# Nanobody substitutions against a DinB-like protein

The target is a bacterial DinB-like domain-containing protein.

Target sequence: MPRDVGLLHDQLHRAFTGPAWHGPSVRAVLAGVSATTAAAHPIAGGHSIWEIAKHIAAWKAFVRRRIEGEPIESVAADDDWPAVGEASDAAWTDALADLESAHEKLLATVAGLDAGRLAAPLASEPGTTETVYTTVLGIVQHDLYHAGQMAVLKRAAGSGDDR

Starting nanobody, numbered sequentially along the chain: EVQLVESGGGLVQTGGSLRLSCTASGSISSFFVMGWYRQVPGTQYELVAGIFKSGNIIYEDSVKGRFTISRDNAKNTLYLQMNSLKPEDTGMYYCAGYDRELLEASWGQGTQVTVSS

Folding the sequences together gives this model.
Amino acid sequence: MPRDVGLLHDQLHRAFTGPAWHGPSVRAVLAGVSATTAAAHPIAGGHSIWEIAKHIAAWKAFVRRRIEGEPIESVAADDDWPAVGEASDAAWTDALADLESAHEKLLATVAGLDAGRLAAPLASEPGTTETVYTTVLGIVQHDLYHAGQMAVLKRAAGSGDDR
Amino acid sequence: EVQLVESGGGLVQTGGSLRLSCTASGSISSFFVMGWYRQVPGTQYELVAGIFKSGNIIYEDSVKGRFTISRDNAKNTLYLQMNSLKPEDTGMYYCAGYDRELLEASWGQGTQVTVSS
């Protein structure tokens, strides 16, 4: 595998598992988050940690499918932001396991890329141009963007004594 | 530079079974992830199954429950047990391993699996 693919793989690993270059990785921010905290909406009109976790998992799966050749040109709103059903401890454990699985599948798919694919176009939203490279790097950015969001929500939801 | 060689492919009827082996020229225990990938001509590579150094195992949804990935570190061999085979499982199957320390992957040359109706 060429160095460019190995470097992208490393960045995917760092953003999710850690250590991230700055701030918490996705896994680090989710550590110790209870189902109750995950389900809370401490910011009116905003997403919960749980919704964001499902959103991250969905986009890792979506990107992997595009890389593997599925002609997916747009993402429906319900696929973009999957609903949180039952807000139980078991459901939260399952959501975290699904997120881990989606991440690991994407890592393995990227490990299987050859460098000739990096500049290859991928399906993307109308009016955008994406390659395998920009899409994989985009998921790295997406993880850290949402890890920052979740860090704020975790603090807001779990800090009743900070009021 | 670890070399990987796949074996065990062949022609089989729908519902049949095959076991793929991937033998490495050196230790496989250092790979961060090893996996099986498949390709039908004119398509992209598809991850079939992966096993991480941690022992975590992943499967592509269409093969889950039918395929089993395993490894034997003492024999430097990765396996794929393929049961209840379907025509859509037809393709060239490749073994690969990724070393995160070296930022490098090793690929085999592939073994053909053909599932007839």

Every structure and binding effect described here is computed rather than measured.

## Design 1: N56->T, I58->W

Problem: The starting nanobody is the first reference, the best design so far. What do N56->T and I58->W in its CDR2 do?

Solution: Predicted affinity falls. Neither nanobody can be placed reliably on the target, so contacts cannot explain why.

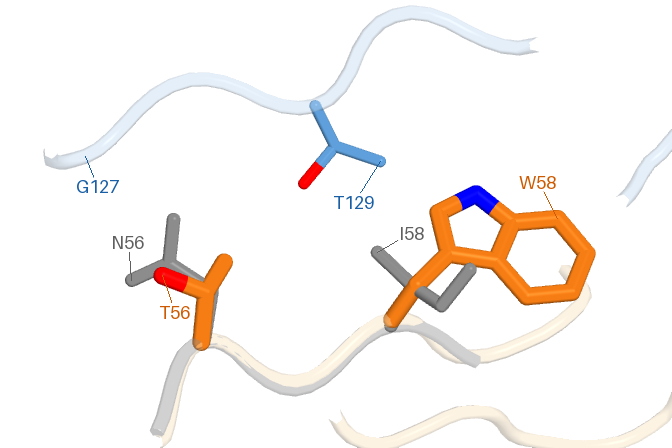
N56->T and I58->W near target G127 and T129, with the old binder overlaid on the new pose (old side chains gray, new orange, target residues blue). Only one of the repeated predictions is pictured each time, with dashes for its possible hydrogen bonds; some don't hold up in repeat predictions, and the text doesn't count them.

## Design 2: F52->Y, R100->Q, A105->Y

Problem: How does F52->Y in CDR2 fare with R100->Q and A105->Y in CDR3?

Solution: The design is predicted to bind worse. It loses a positive charge and gains bulk, but its binding mode remains uncertain.

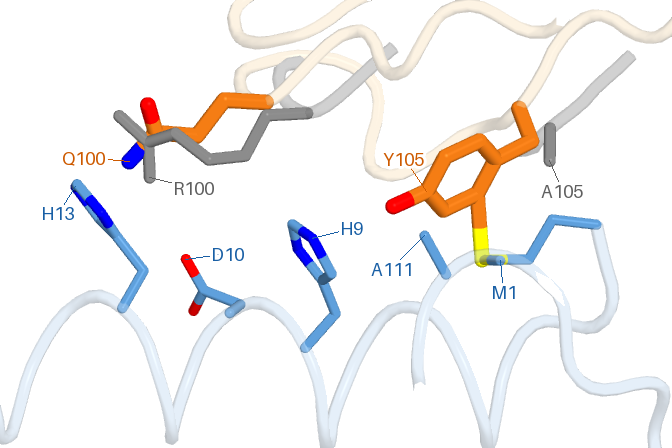
A105->Y and R100->Q with target M1, H9, D10, H13 and A111.

## Design 3: Y98->F, R100->A, L103->F

Problem: Y98->F, R100->A and L103->F make CDR3 less polar. What follows?

Solution: The modelled interaction gets weaker, with no dependable structure to suggest a cause.

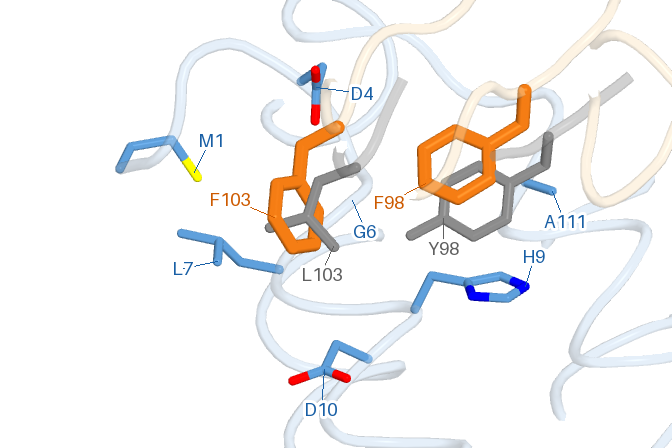
Y98->F and L103->F near target G6, L7, H9 and D10.

## Design 4: F52->V, I58->Q, R100->T

Problem: What results from combining F52->V and I58->Q in CDR2 with R100->T in CDR3?

Solution: Predicted affinity is lower. Again, the placement is too doubtful to interpret.

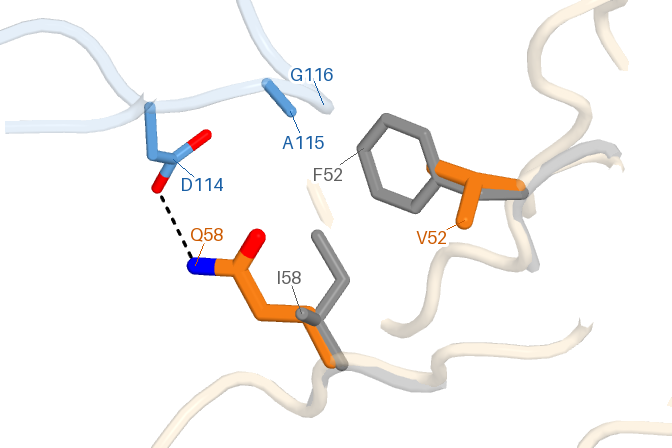
I58->Q and F52->V near target D114, A115 and G116, with the old binder overlaid on the new pose.

## Design 5: F32->Q, I58->W

Problem: F32->Q removes an aromatic side chain from CDR1, and I58->W adds one to CDR2. What is the effect?

Solution: The pair is predicted to be damaging. There are no trustworthy contacts to compare.

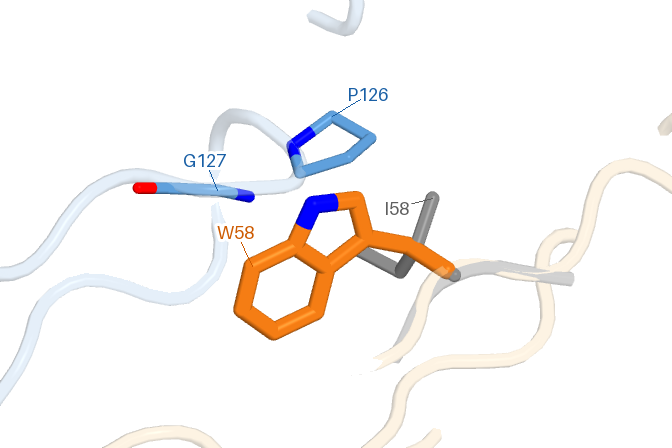
I58->W near target P126 and G127, with the old binder overlaid on the new pose.

## Design 6: F32->Q, F52->H, A105->I

Problem: What happens with one substitution per CDR: F32->Q, F52->H and A105->I?

Solution: Predicted affinity falls. The binding mode stays unresolved, and the starting nanobody remains the reference.

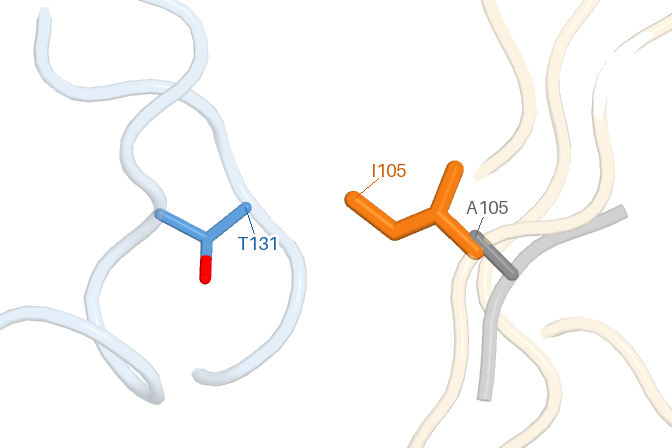
A105->I near target T131, with the old binder overlaid on the new pose.

## Design 7: F32->Y, V33->L

Problem: In CDR1, F32->Y adds a hydroxyl and V33->L lengthens a nonpolar side chain. How does this compare?

Solution: The design is predicted to bind better and becomes the reference. A credible pose now emerges: binder Y32 rests against target H9 and H13 and hydrogen-bonds to H13, while binder L33 meets target A108. The hydroxyl and the longer side chain may anchor CDR1 on these two helical stretches, though their contributions cannot be separated.

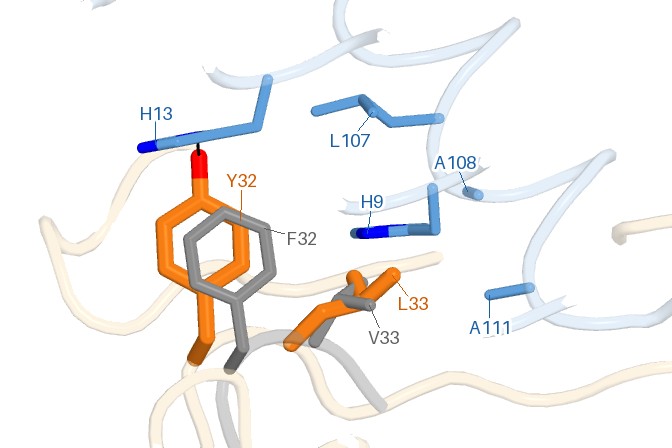
F32->Y and V33->L with target H9, H13, L107, A108 and A111.

## Design 8: N56->H, Y98->Q

Problem: What do N56->H in CDR2 and Y98->Q in CDR3 do to this reference?

Solution: Predicted affinity falls sharply. In the reference, binder N56 hydrogen-bonds to target E104, while binder Y98 touches target M1 and H9 and hydrogen-bonds to the target's G6 backbone. The variant has no reliable pose, perhaps because the replacements, although polar, have different shapes and reach.

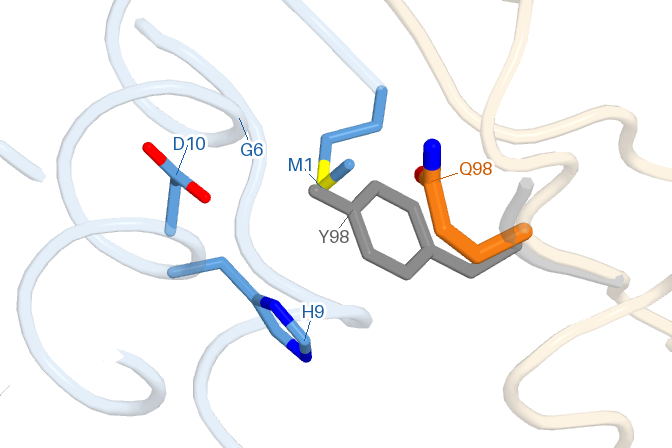
Y98->Q overlaid on the reference pose, with target M1, G6, H9 and D10.

## Design 9: N56->R, I58->L, Y98->K

Problem: N56->R, I58->L and Y98->K add positive charge. What is the outcome?

Solution: The modelled interaction gets much weaker. Binder N56 and I58 both contact target E104 in the reference, so arginine might seem a natural partner for that acid. Yet the pose becomes uncertain. Poor fit in CDR2 or loss of the binder's Y98 ring could outweigh any attraction.

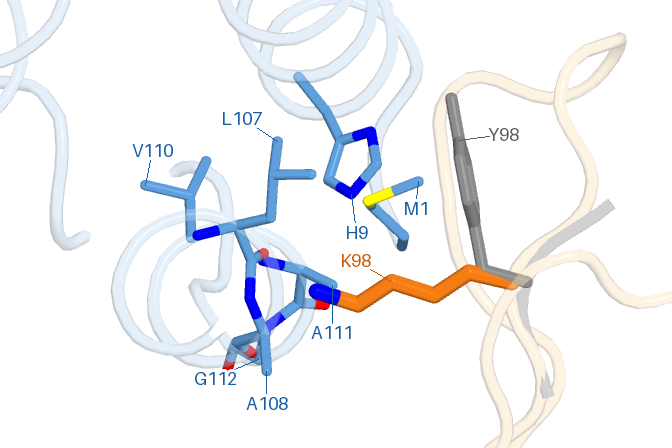
Y98->K overlaid on the reference pose, near target M1, H9, A108 and A111.

## Design 10: F52->Y, Y59->F, L103->N

Problem: How do F52->Y and Y59->F in CDR2 fare with L103->N in CDR3?

Solution: The combination is predicted to be very damaging. In the reference, binder F52 lies against target E104, binder L103 against target D10, and binder Y59 only grazes target K105. The variant cannot be placed with confidence. Nonpolar packing may matter here even though the partners are acidic.

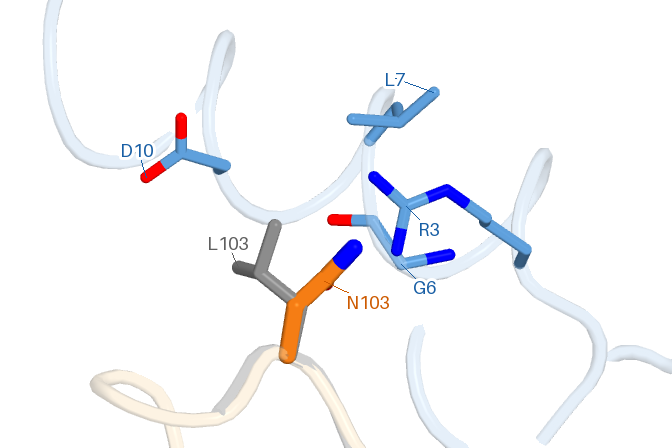
L103->N overlaid on the reference pose, with target R3, G6, L7 and D10.

## Design 11: I58->E, R100->G

Problem: What happens when I58->E and R100->G make the binder more negative?

Solution: Predicted affinity is far lower, and the pose is no longer well defined. In the reference, binder R100 touches target H13 and forms a salt bridge with target D10, despite the nearby positive charge of target R14. Glycine can do neither. Binder E58 might also be repelled by target E104, although target K105 is adjacent.

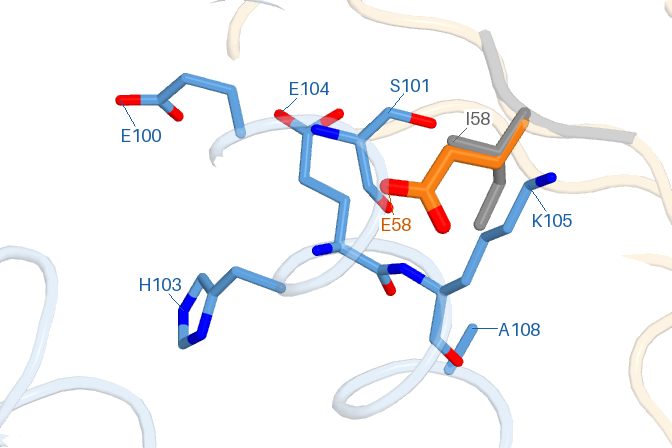
I58->E overlaid on the reference pose, near target E100, S101, E104 and K105.

## Design 12: F52->Y, A105->Y

Problem: What do two new tyrosines, F52->Y and A105->Y, bring?

Solution: The design is predicted to bind worse. Binder F52 contacts target E104 in the reference, and binder A105 contacts target M1. Either tyrosine might crowd its site, but the variant offers no settled pose to check.

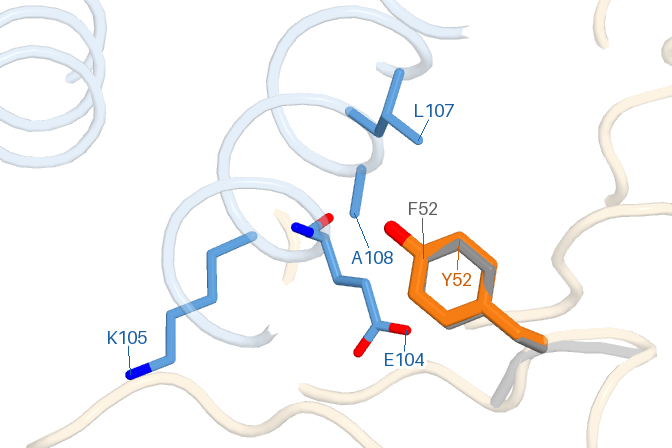
F52->Y overlaid on the reference pose, with target E104, K105, L107 and A108.

## Design 13: I58->V, A105->L

Problem: I58->V trims a CDR2 side chain, and A105->L enlarges one in CDR3. What is the net effect?

Solution: Predicted affinity rises greatly, making this the reference. Binder V58 keeps isoleucine's contacts with target E104 and K105. Binder L105 nestles against target V5 and A111, whereas alanine meets target M1. Nearby, binder Y98 trades packing against target M1 for target G6, and the backbone of binder L102 gains a hydrogen bond to target R3. Leucine plausibly fills a nonpolar patch and settles CDR3, but neither substitution is tested alone.

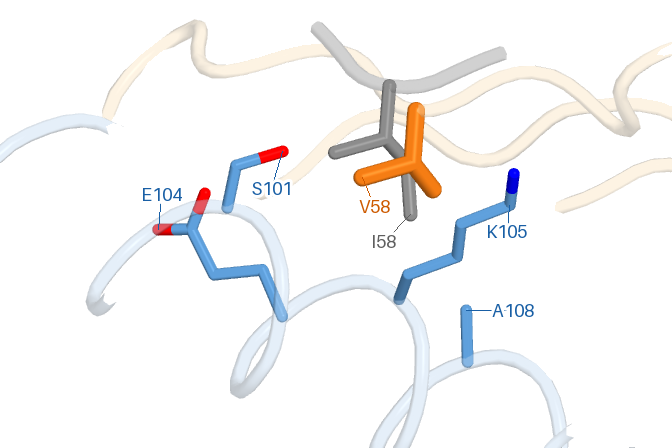
I58->V with target S101, E104, K105 and A108.

## Design 14: Y32->T, N56->Y

Problem: Y32->T takes a tyrosine from CDR1, and N56->Y puts one in CDR2. What results?

Solution: The design is predicted to bind much worse, and its placement becomes doubtful. Threonine is probably too short to replace binder Y32 against target H9 and H13, and tyrosine may not fit where binder N56 hydrogen-bonds to target E104.

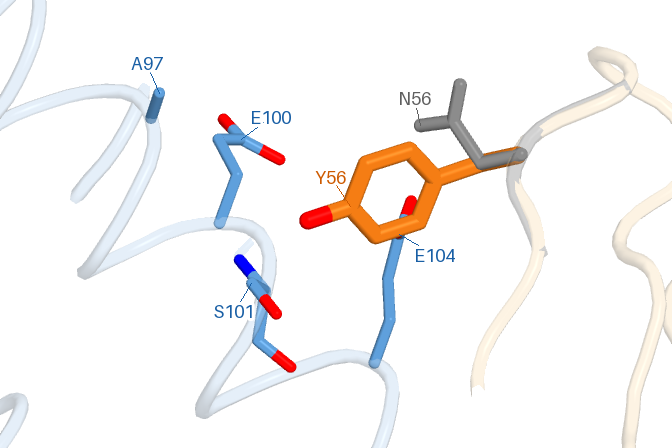
N56->Y overlaid on the reference pose, with target A97, E100, S101 and E104.

## Design 15: S30->I, I57->K, L105->I

Problem: How do S30->I in CDR1, I57->K in CDR2 and L105->I in CDR3 fare together?

Solution: They are predicted to be advantageous and are carried into the reference. Binder positions 30 and 57 make no persistent target contact before or after, and binder I105 meets target V5 and A111 just as leucine does. The contacts therefore leave the gain unexplained.

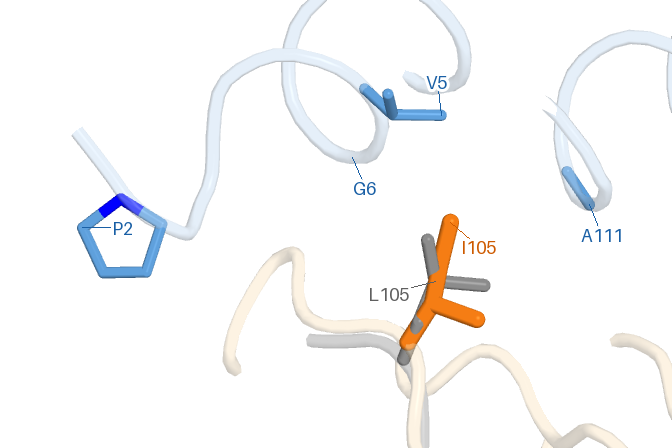
L105->I with target P2, V5, G6 and A111.

## Design 16: L33->F, N56->D, R100->I

Problem: What follows from L33->F, N56->D and R100->I?

Solution: The modelled interaction gets far weaker, leaving no dependable pose. Phenylalanine may be too bulky where binder L33 meets target A108, aspartate may repel target E104, and isoleucine cannot keep the salt bridge to target D10. Any of these could contribute.

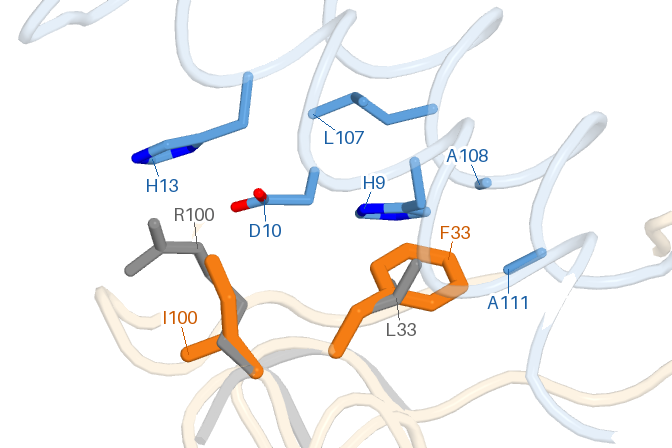
L33->F and R100->I overlaid on the reference pose, near target H9, D10, H13 and A108.

## What the predictions favor

Design 15 is the best overall, carrying S30->I, F32->Y, V33->L, I57->K, I58->V and A105->I. It is predicted to bind far better than the start, with moderate confidence in its interface.

Final sequence: EVQLVESGGGLVQTGGSLRLSCTASGSISIFYLMGWYRQVPGTQYELVAGIFKSGNKVYEDSVKGRFTISRDNAKNTLYLQMNSLKPEDTGMYYCAGYDRELLEISWGQGTQVTVSS

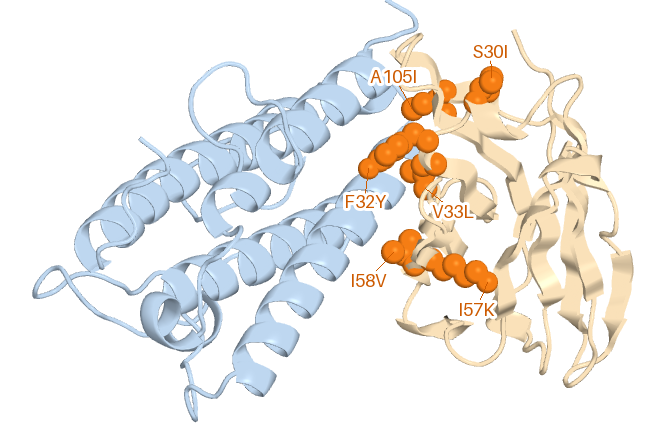
The final complex, with the target pale blue, the binder pale orange and side chains that differ from the start as orange spheres.

Along the target helix bearing G6, H9, D10 and H13, the predictions favor tyrosines that both pack and hydrogen-bond at binder positions 32 and 98, a salt-bridging arginine at 100, and leucine at 103. Around target E104, they favor binder F52, a compact neutral hydrogen-bonding residue in N56, and the small nonpolar V58. Medium aliphatic side chains suit binder position 33, against target A108, and binder position 105, against target V5 and A111.

Untested binder residues complete the modelled interface. Framework Y37, L47 and W107 cover target A108 and G112, and binder Q44 hydrogen-bonds to target R117. Binder D61 and E104 form salt bridges with target K105 and R3, respectively.

The predictions argue against replacing binder Y32, F52, N56, Y98, R100 or L103, putting acids opposite target E104, or placing aromatics at binder positions 33, 58 or 105. Because every design combines substitutions, these preferences are inferences from groups of changes.